Mutations in an antibody Fv designed against a UspA domain-containing protein

The target is a UspA domain-containing protein from unclassified Candidatus Rokubacteria: MAKAPKRIAVLVRDRQGEALRMALGLLLLSDVVEVYVLDRPLAPTDDVRLQLETVKEMEVPLYTNCGPQEGMESLSTEEIARRLVDYDHALAY

The starting Fv, numbered sequentially along each chain, is: VH: EVQLVESGGGLVQPGGSLRLSCAASGLTISDYSMSWVRQAPGKGLEWVSVFTKSNYGRNADSVKGRFTISRDNSKNTLYLQMNSLRAEDTAVYYCARITDDLAMDVWGQGTTVTVSS VL: DIQMTQSPSSLSASVGDRVTITCRASQSIGNSLNWYQQKPGKAPKLLIYAAKNLESGVPSRFSGSGSGTDFTLTISSLQPEDFAIYYCQEWNSGTITSTFGPGTKVDIK

Co-folded model of the target and the binder:
Amino acid sequence: MAKAPKRIAVLVRDRQGEALRMALGLLLLSDVVEVYVLDRPLAPTDDVRLQLETVKEMEVPLYTNCGPQEGMESLSTEEIARRLVDYDHALAY
Amino acid sequence: EVQLVESGGGLVQPGGSLRLSCAASGLTISDYSMSWVRQAPGKGLEWVSVFTKSNYGRNADSVKGRFTISRDNSKNTLYLQMNSLRAEDTAVYYCARITDDLAMDVWGQGTTVTVSS
Amino acid sequence: DIQMTQSPSSLSASVGDRVTITCRASQSIGNSLNWYQQKPGKAPKLLIYAAKNLESGVPSRFSGSGSGTDFTLTISSLQPEDFAIYYCQEWNSGTITSTFGPGTKVDIK
């Protein structure tokens, strides 16, 4: 029974609530989960707010290329692209 | 061959503290998410806490702010630090391994915590 | 957050009977439901995971079905060793929390 480490990037764009739910579920299954909010800020819907509250409470790393958003580290699109090569999987939503 | 053994239960007064341990053998505890589940006398099972494979702790609302789950990989041991104990925390406490299918396939024998004056 | 119910709360049946136990979630949980057996004085034992998958070493007389909110555990021919309490359990991966059902006690008549 061999188990390889999994490093997962979750890319949050269009289906933002679904993406955040997936990131939280992956915490149970993966060694590393990091979240990238791309191209648009998170919508202020109840679903997104609930999931984001949990993500922040658990201190899951959050990054964005959308300019300043509370609780996220701002990165250029080029830097994000460079980092994405270091994950086992990048899951786009 | 795969085994989880809980310890650290006992009698404690309300407001007191206790630390439970779950020692694993036949498995590397850091390869899995791990859980504490409790059962009050004559009652059903209640999920208490999880320590995720990705190193995050999460607690049930009933114990939020009072219990802290943690793991020591060098000792292959899961812990539950229980503070501000109440009578309703009286239970047998089990630790369990969580599979990739999110099921608890290995359980310890349990350790009994009694909170009473 | 998710409330789980089980029906019936208890039952008595004869050896050889077909027994069904139901579990209902207050909102859809897809197939993220497990079944456990617990005998007096012992830790729970996993029977069924992901609604319908039989755990290794569990007798084939046990089966699970359902999805969404309604789930069933079936024992096709009850045996004396099946006297126990049966619990369903869900994981809410979106909040990383779990809830067990209240249990169903099965007595041999």

Nothing here is measured; all structures and effects on binding are a model's predictions.

The first design changes heavy-chain T to V at position 52, where the threonine rests against target L27 and L28. It comes out behind the starting Fv in the prediction, so that Fv remains the baseline. The valine keeps both leucines and reaches target M58, but heavy-chain Y56 loses target L27. These contacts do not clearly explain the loss.

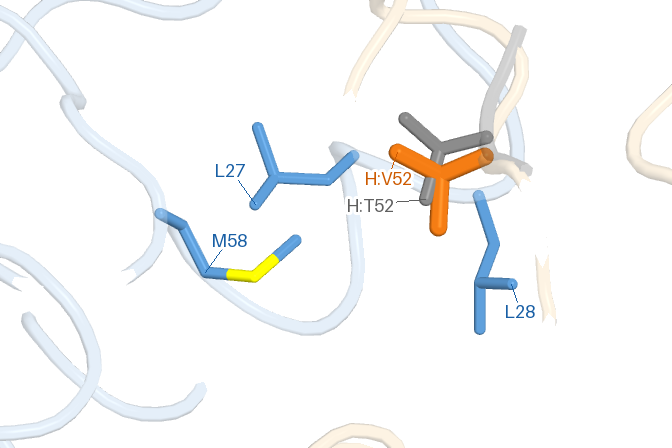
Heavy-chain T (gray) to V (orange) at position 52, with target L27, L28 and M58 (blue). These views use one predicted model apiece and draw its polar contacts as dashes; the text counts only contacts that most of the models share.

Heavy-chain S to N at position 33 replaces a serine that hydrogen-bonds to the backbone of target L28. The result is a large predicted loss. The model cannot place this Fv reliably, so its contacts are unknown; the longer side chain may not fit so near the target backbone.

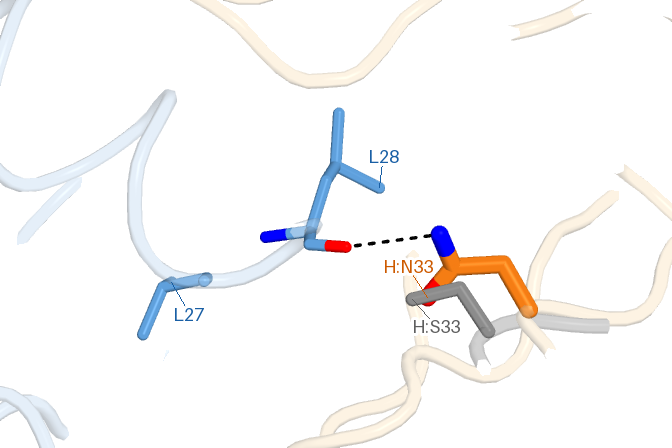
Heavy-chain S to N at position 33, with target L27 and L28.

The next design pairs heavy-chain Y to N at position 56 with light-chain S to F at position 93. The tyrosine lies against target L27, M58 and V60, and the serine shares a backbone hydrogen bond with target G25. Predicted binding is improved, and both mutations enter the baseline. The asparagine touches target M58 and hydrogen-bonds to its backbone, while the phenylalanine covers target G25 and L28. Heavy-chain S33 and L102 also settle against target L28 and L29, respectively. Burying this nonpolar helix surface plausibly helps, but the two mutations' effects cannot be separated.

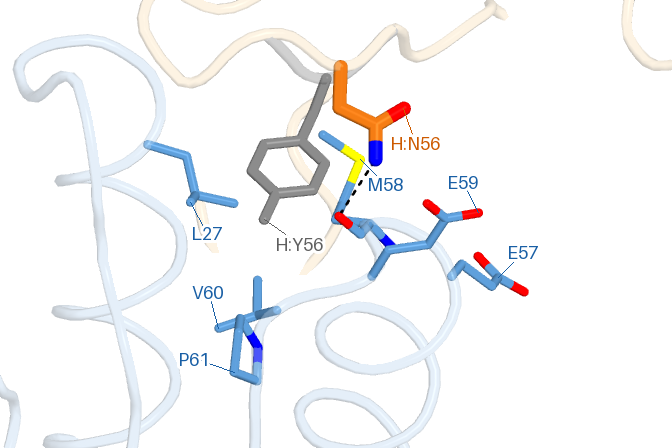
Heavy-chain Y to N at position 56, with target L27, M58, E59 and V60.

Heavy-chain L to W at position 102 is combined with light-chain G to S at position 94. The leucine contacts target L28 and L29, and the glycine backbone hydrogen-bonds to target T54. This design is a far poorer predicted binder, and neither mutation is kept. The tryptophan retains only target L28, and the serine merely grazes target L24, Q51 and T54. The bulky ring may disturb the fit, although either mutation could be responsible.

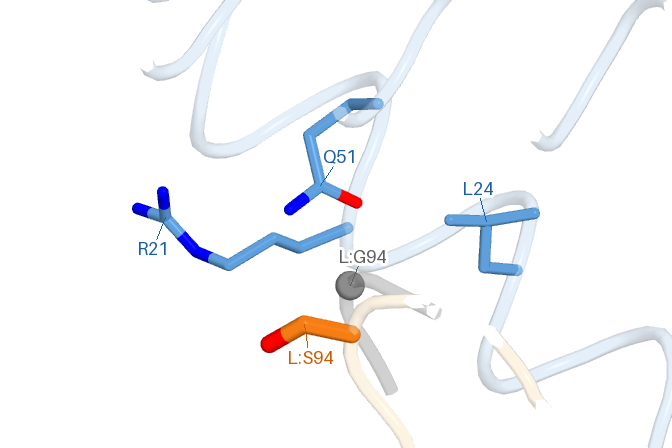
Light-chain G to S at position 94, with target R21, L24 and Q51.

Heavy-chain N to K at position 56 replaces the asparagine that touches target M58 and bonds to its backbone. Predicted binding is essentially unchanged, and the asparagine stays. The lysine still lies against target M58 and bonds to the backbone of target E59 instead, apparently an even exchange.

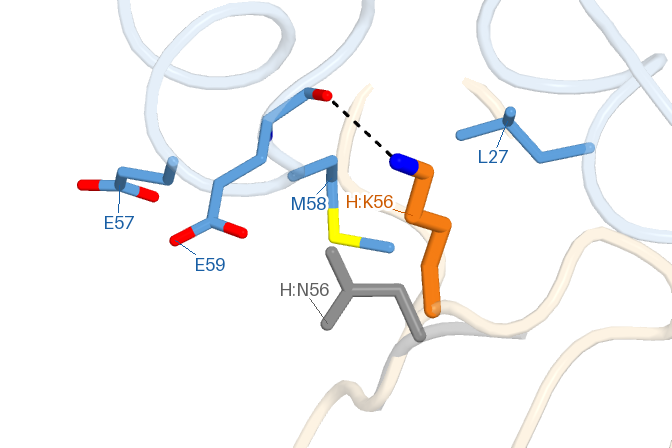
Heavy-chain N to K at position 56, with target L27, E57, M58 and E59.

Heavy-chain S to I at position 33 puts a branched hydrocarbon where the serine both touches and hydrogen-bonds to target L28. The mutation is expected to reduce affinity sharply. The isoleucine still touches that leucine but has no hydroxyl to bond with, and heavy-chain T52 and K53 lose contacts with target L27. Both the missing bond and the added bulk probably contribute.

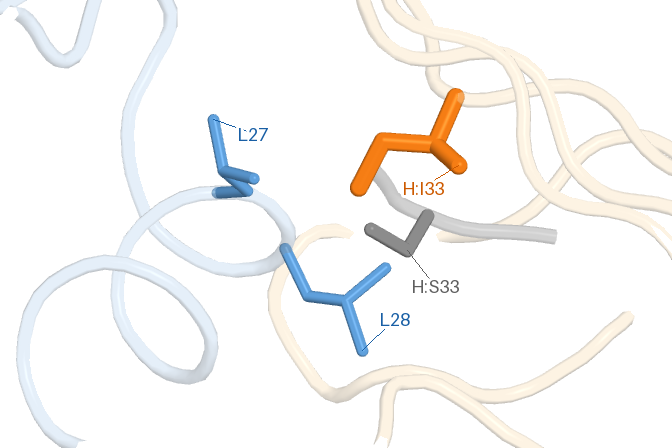
Heavy-chain S to I at position 33, with target L27 and L28.

Heavy-chain S to N at position 33 is now made on the current baseline, again replacing the serine bonded to target L28. It comes out far behind in the prediction. The asparagine preserves the bond and the contact, but heavy-chain K53 and S54 lose their backbone-to-backbone bonds with target L27. This suggests that a larger residue displaces the neighboring CDR-H2 loop even when it can hydrogen-bond.

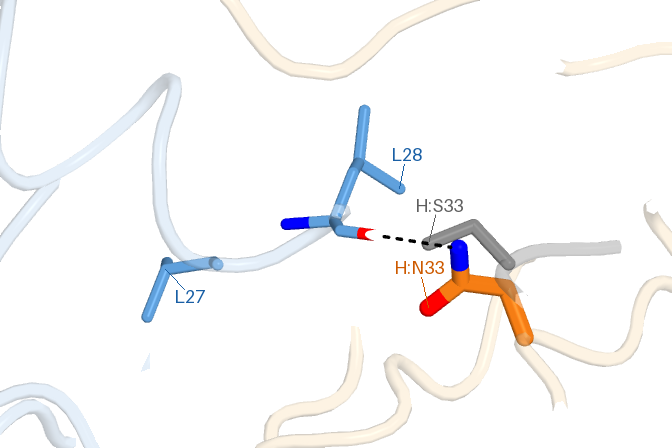
Heavy-chain S to N at position 33, beside target L27 and L28.

Two heavy-chain mutations follow together, S to Y at position 30 and S to T at position 33. The first serine only brushes target D31, whereas the second sits against target L28 and bonds to it. Predicted binding is greatly reduced. The tyrosine finds no stable partner, and the threonine keeps the hydrogen bond but not the close packing. Even an extra methyl group may be too much at position 33, though the tyrosine could share the blame.

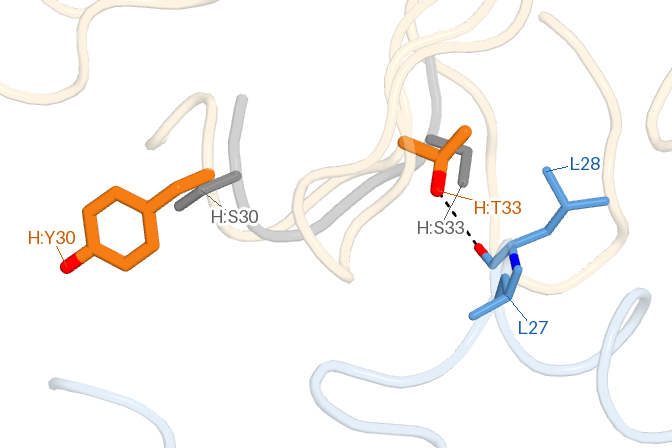
Heavy-chain S to T at position 33 and S to Y at position 30, with target L27 and L28.

Another heavy-chain pair is S to R at position 33 and R to S at position 58. The original serine bonds to target L28, while the original arginine forms a salt bridge with target E57 and touches target M58. A large predicted loss follows, and the baseline stands. No dependable complex emerges from the model. Crowding at position 33 and removal of the salt bridge are both possible causes.

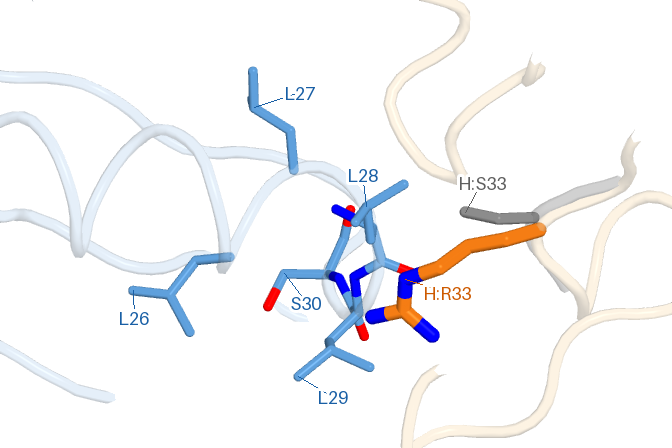
Heavy-chain S to R at position 33, overlaid on the earlier design's pose, with target L26 through S30.

Light-chain I to D at position 96 alters a side chain nestled among target L24, L27, L28, T54 and M58. The design is a much poorer predicted binder and is set aside. The Fv shifts, the aspartate touches only target L28, and light-chain G94 loses its bond to target T54. The likely cause is the cost of burying a charge in a largely hydrophobic patch.

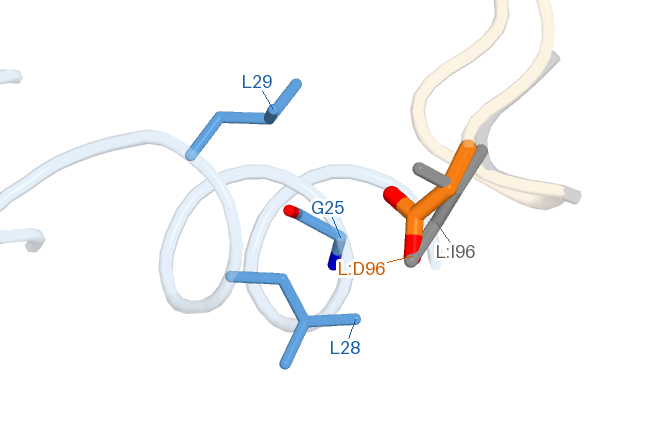
Light-chain I to D at position 96, with the old binder overlaid on the new pose and target G25, L28 and L29 drawn.

Light-chain G to S at position 94 is next made alone, at the glycine whose backbone bonds to target T54. It gives a predicted gain and joins the baseline. The serine keeps that bond, adds a hydrogen bond to target Q51 and touches target L50, which probably anchors the loop further along this helix. The earlier paired loss therefore points to heavy-chain W102, alone or in combination with this serine.

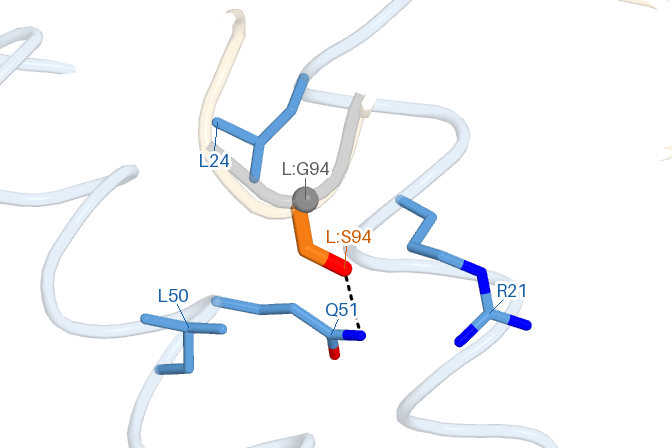
Light-chain G to S at position 94, with target R21, L24, L50 and Q51.

On this baseline, heavy-chain N to K at position 56 again replaces the asparagine bonded to target M58. The two designs come out about level in the prediction, and the asparagine is retained. As before, the lysine touches target M58 and bonds to the backbone of target E59. It forms no salt bridge, which may be why its charge brings no advantage.

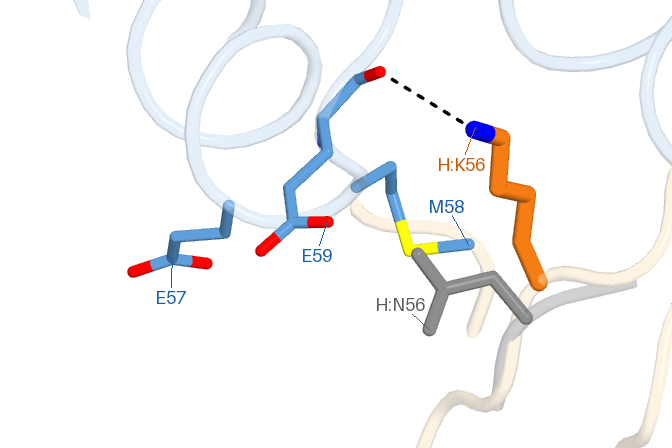
Heavy-chain N to K at position 56, with target E57, M58 and E59.

Light-chain F to Q at position 93 exchanges the ring lying over target G25 and L28 for a flexible amide. Predicted binding is strongly reduced, so the phenylalanine stays. The glutamine only skims target L24, G25 and L28, and light-chain S94 loses its bonds to target Q51 and T54. Glycine leaves a flat spot on a helix, and a ring seated there may steady the whole binder loop.

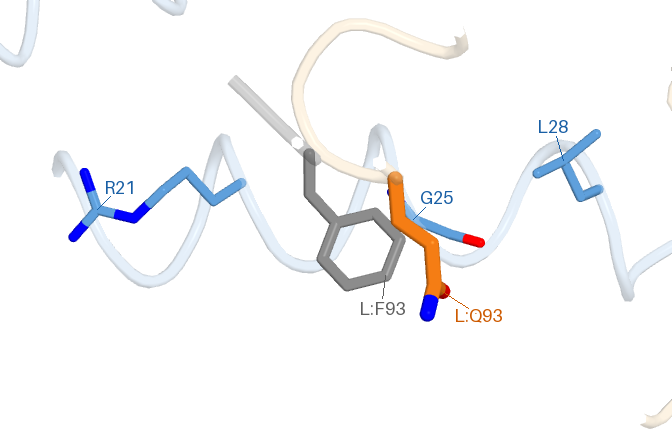
Light-chain F to Q at position 93, with target R21, G25 and L28.

Heavy-chain L to N at position 102 replaces the leucine touching target L28 and L29 with a polar residue of similar size. The design comes out behind in the prediction and is dropped. The asparagine hardly reaches either leucine, and heavy-chain T52 and light-chain F93 and I96 lose contact with target L28. An amide seems to offer too little nonpolar surface here.

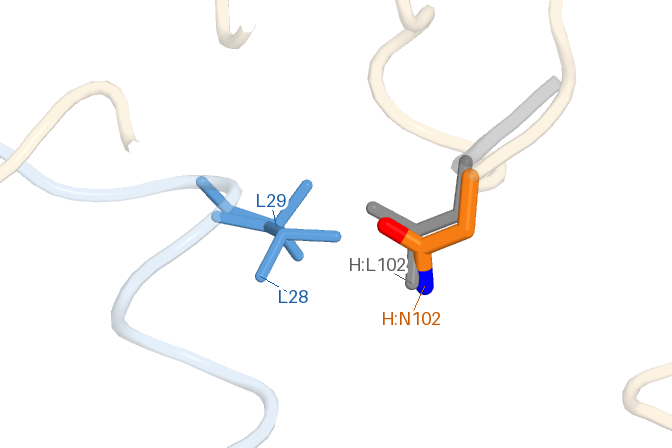
Heavy-chain L to N at position 102, with target L28 and L29.

Heavy-chain L to Y at position 102 changes the same contact with target L28 and L29. The mutation is expected to enhance affinity and is kept. The tyrosine touches both leucines and target G25, and hydrogen-bonds to that glycine's backbone. Target L28 gains contact with heavy-chain I98 while losing light-chain F93 and I96. A single ring tipped with a hydroxyl appears to supply both packing and a bond, a fit that neither asparagine nor tryptophan achieves.

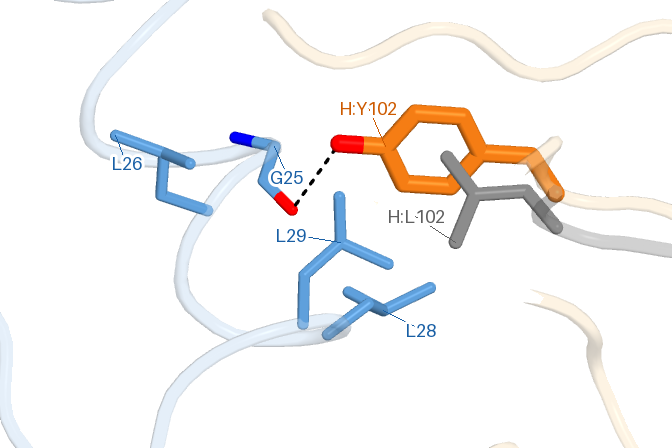
Heavy-chain L to Y at position 102, with target G25, L26, L28 and L29.

The best design overall carries heavy-chain Y to N at position 56 and L to Y at position 102, with light-chain S to F at position 93 and G to S at position 94. It is a far better predicted binder than the starting Fv, and its interface is modelled with confidence. Its sequence is: VH: EVQLVESGGGLVQPGGSLRLSCAASGLTISDYSMSWVRQAPGKGLEWVSVFTKSNNGRNADSVKGRFTISRDNSKNTLYLQMNSLRAEDTAVYYCARITDDYAMDVWGQGTTVTVSS VL: DIQMTQSPSSLSASVGDRVTITCRASQSIGNSLNWYQQKPGKAPKLLIYAAKNLESGVPSRFSGSGSGTDFTLTISSLQPEDFAIYYCQEWNFSTITSTFGPGTKVDIK

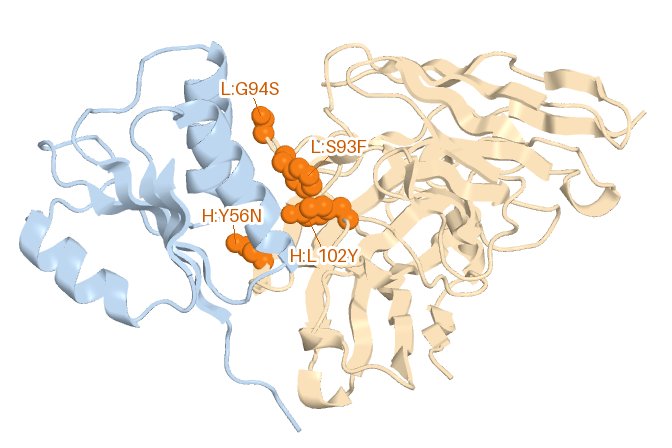
The final complex, with the target pale blue, the binder pale orange and the mutated side chains as orange spheres.

The predictions favor a binder that surrounds the target's leucine-rich stretch from L24 to L29 with nonpolar surface and hydrogen-bonds to its exposed backbone. On the heavy chain, this means a small serine at position 33, tyrosine at 102, and T52 and S54 against target L27. Heavy-chain R58 pairs with target E57, while asparagine and lysine serve about equally at heavy-chain position 56. On the light chain, the favored design places W91 on target L28, phenylalanine at 93 over target G25, serine at 94 toward target Q51 and T54, and isoleucine at 96 against target L24 and M58. The predictions argue against enlarging heavy-chain S33, placing valine at heavy-chain 52, or substituting asparagine or probably tryptophan at heavy-chain 102. They likewise disfavor trading the hydrophobic light-chain residues at 93 and 96 for polar or charged ones.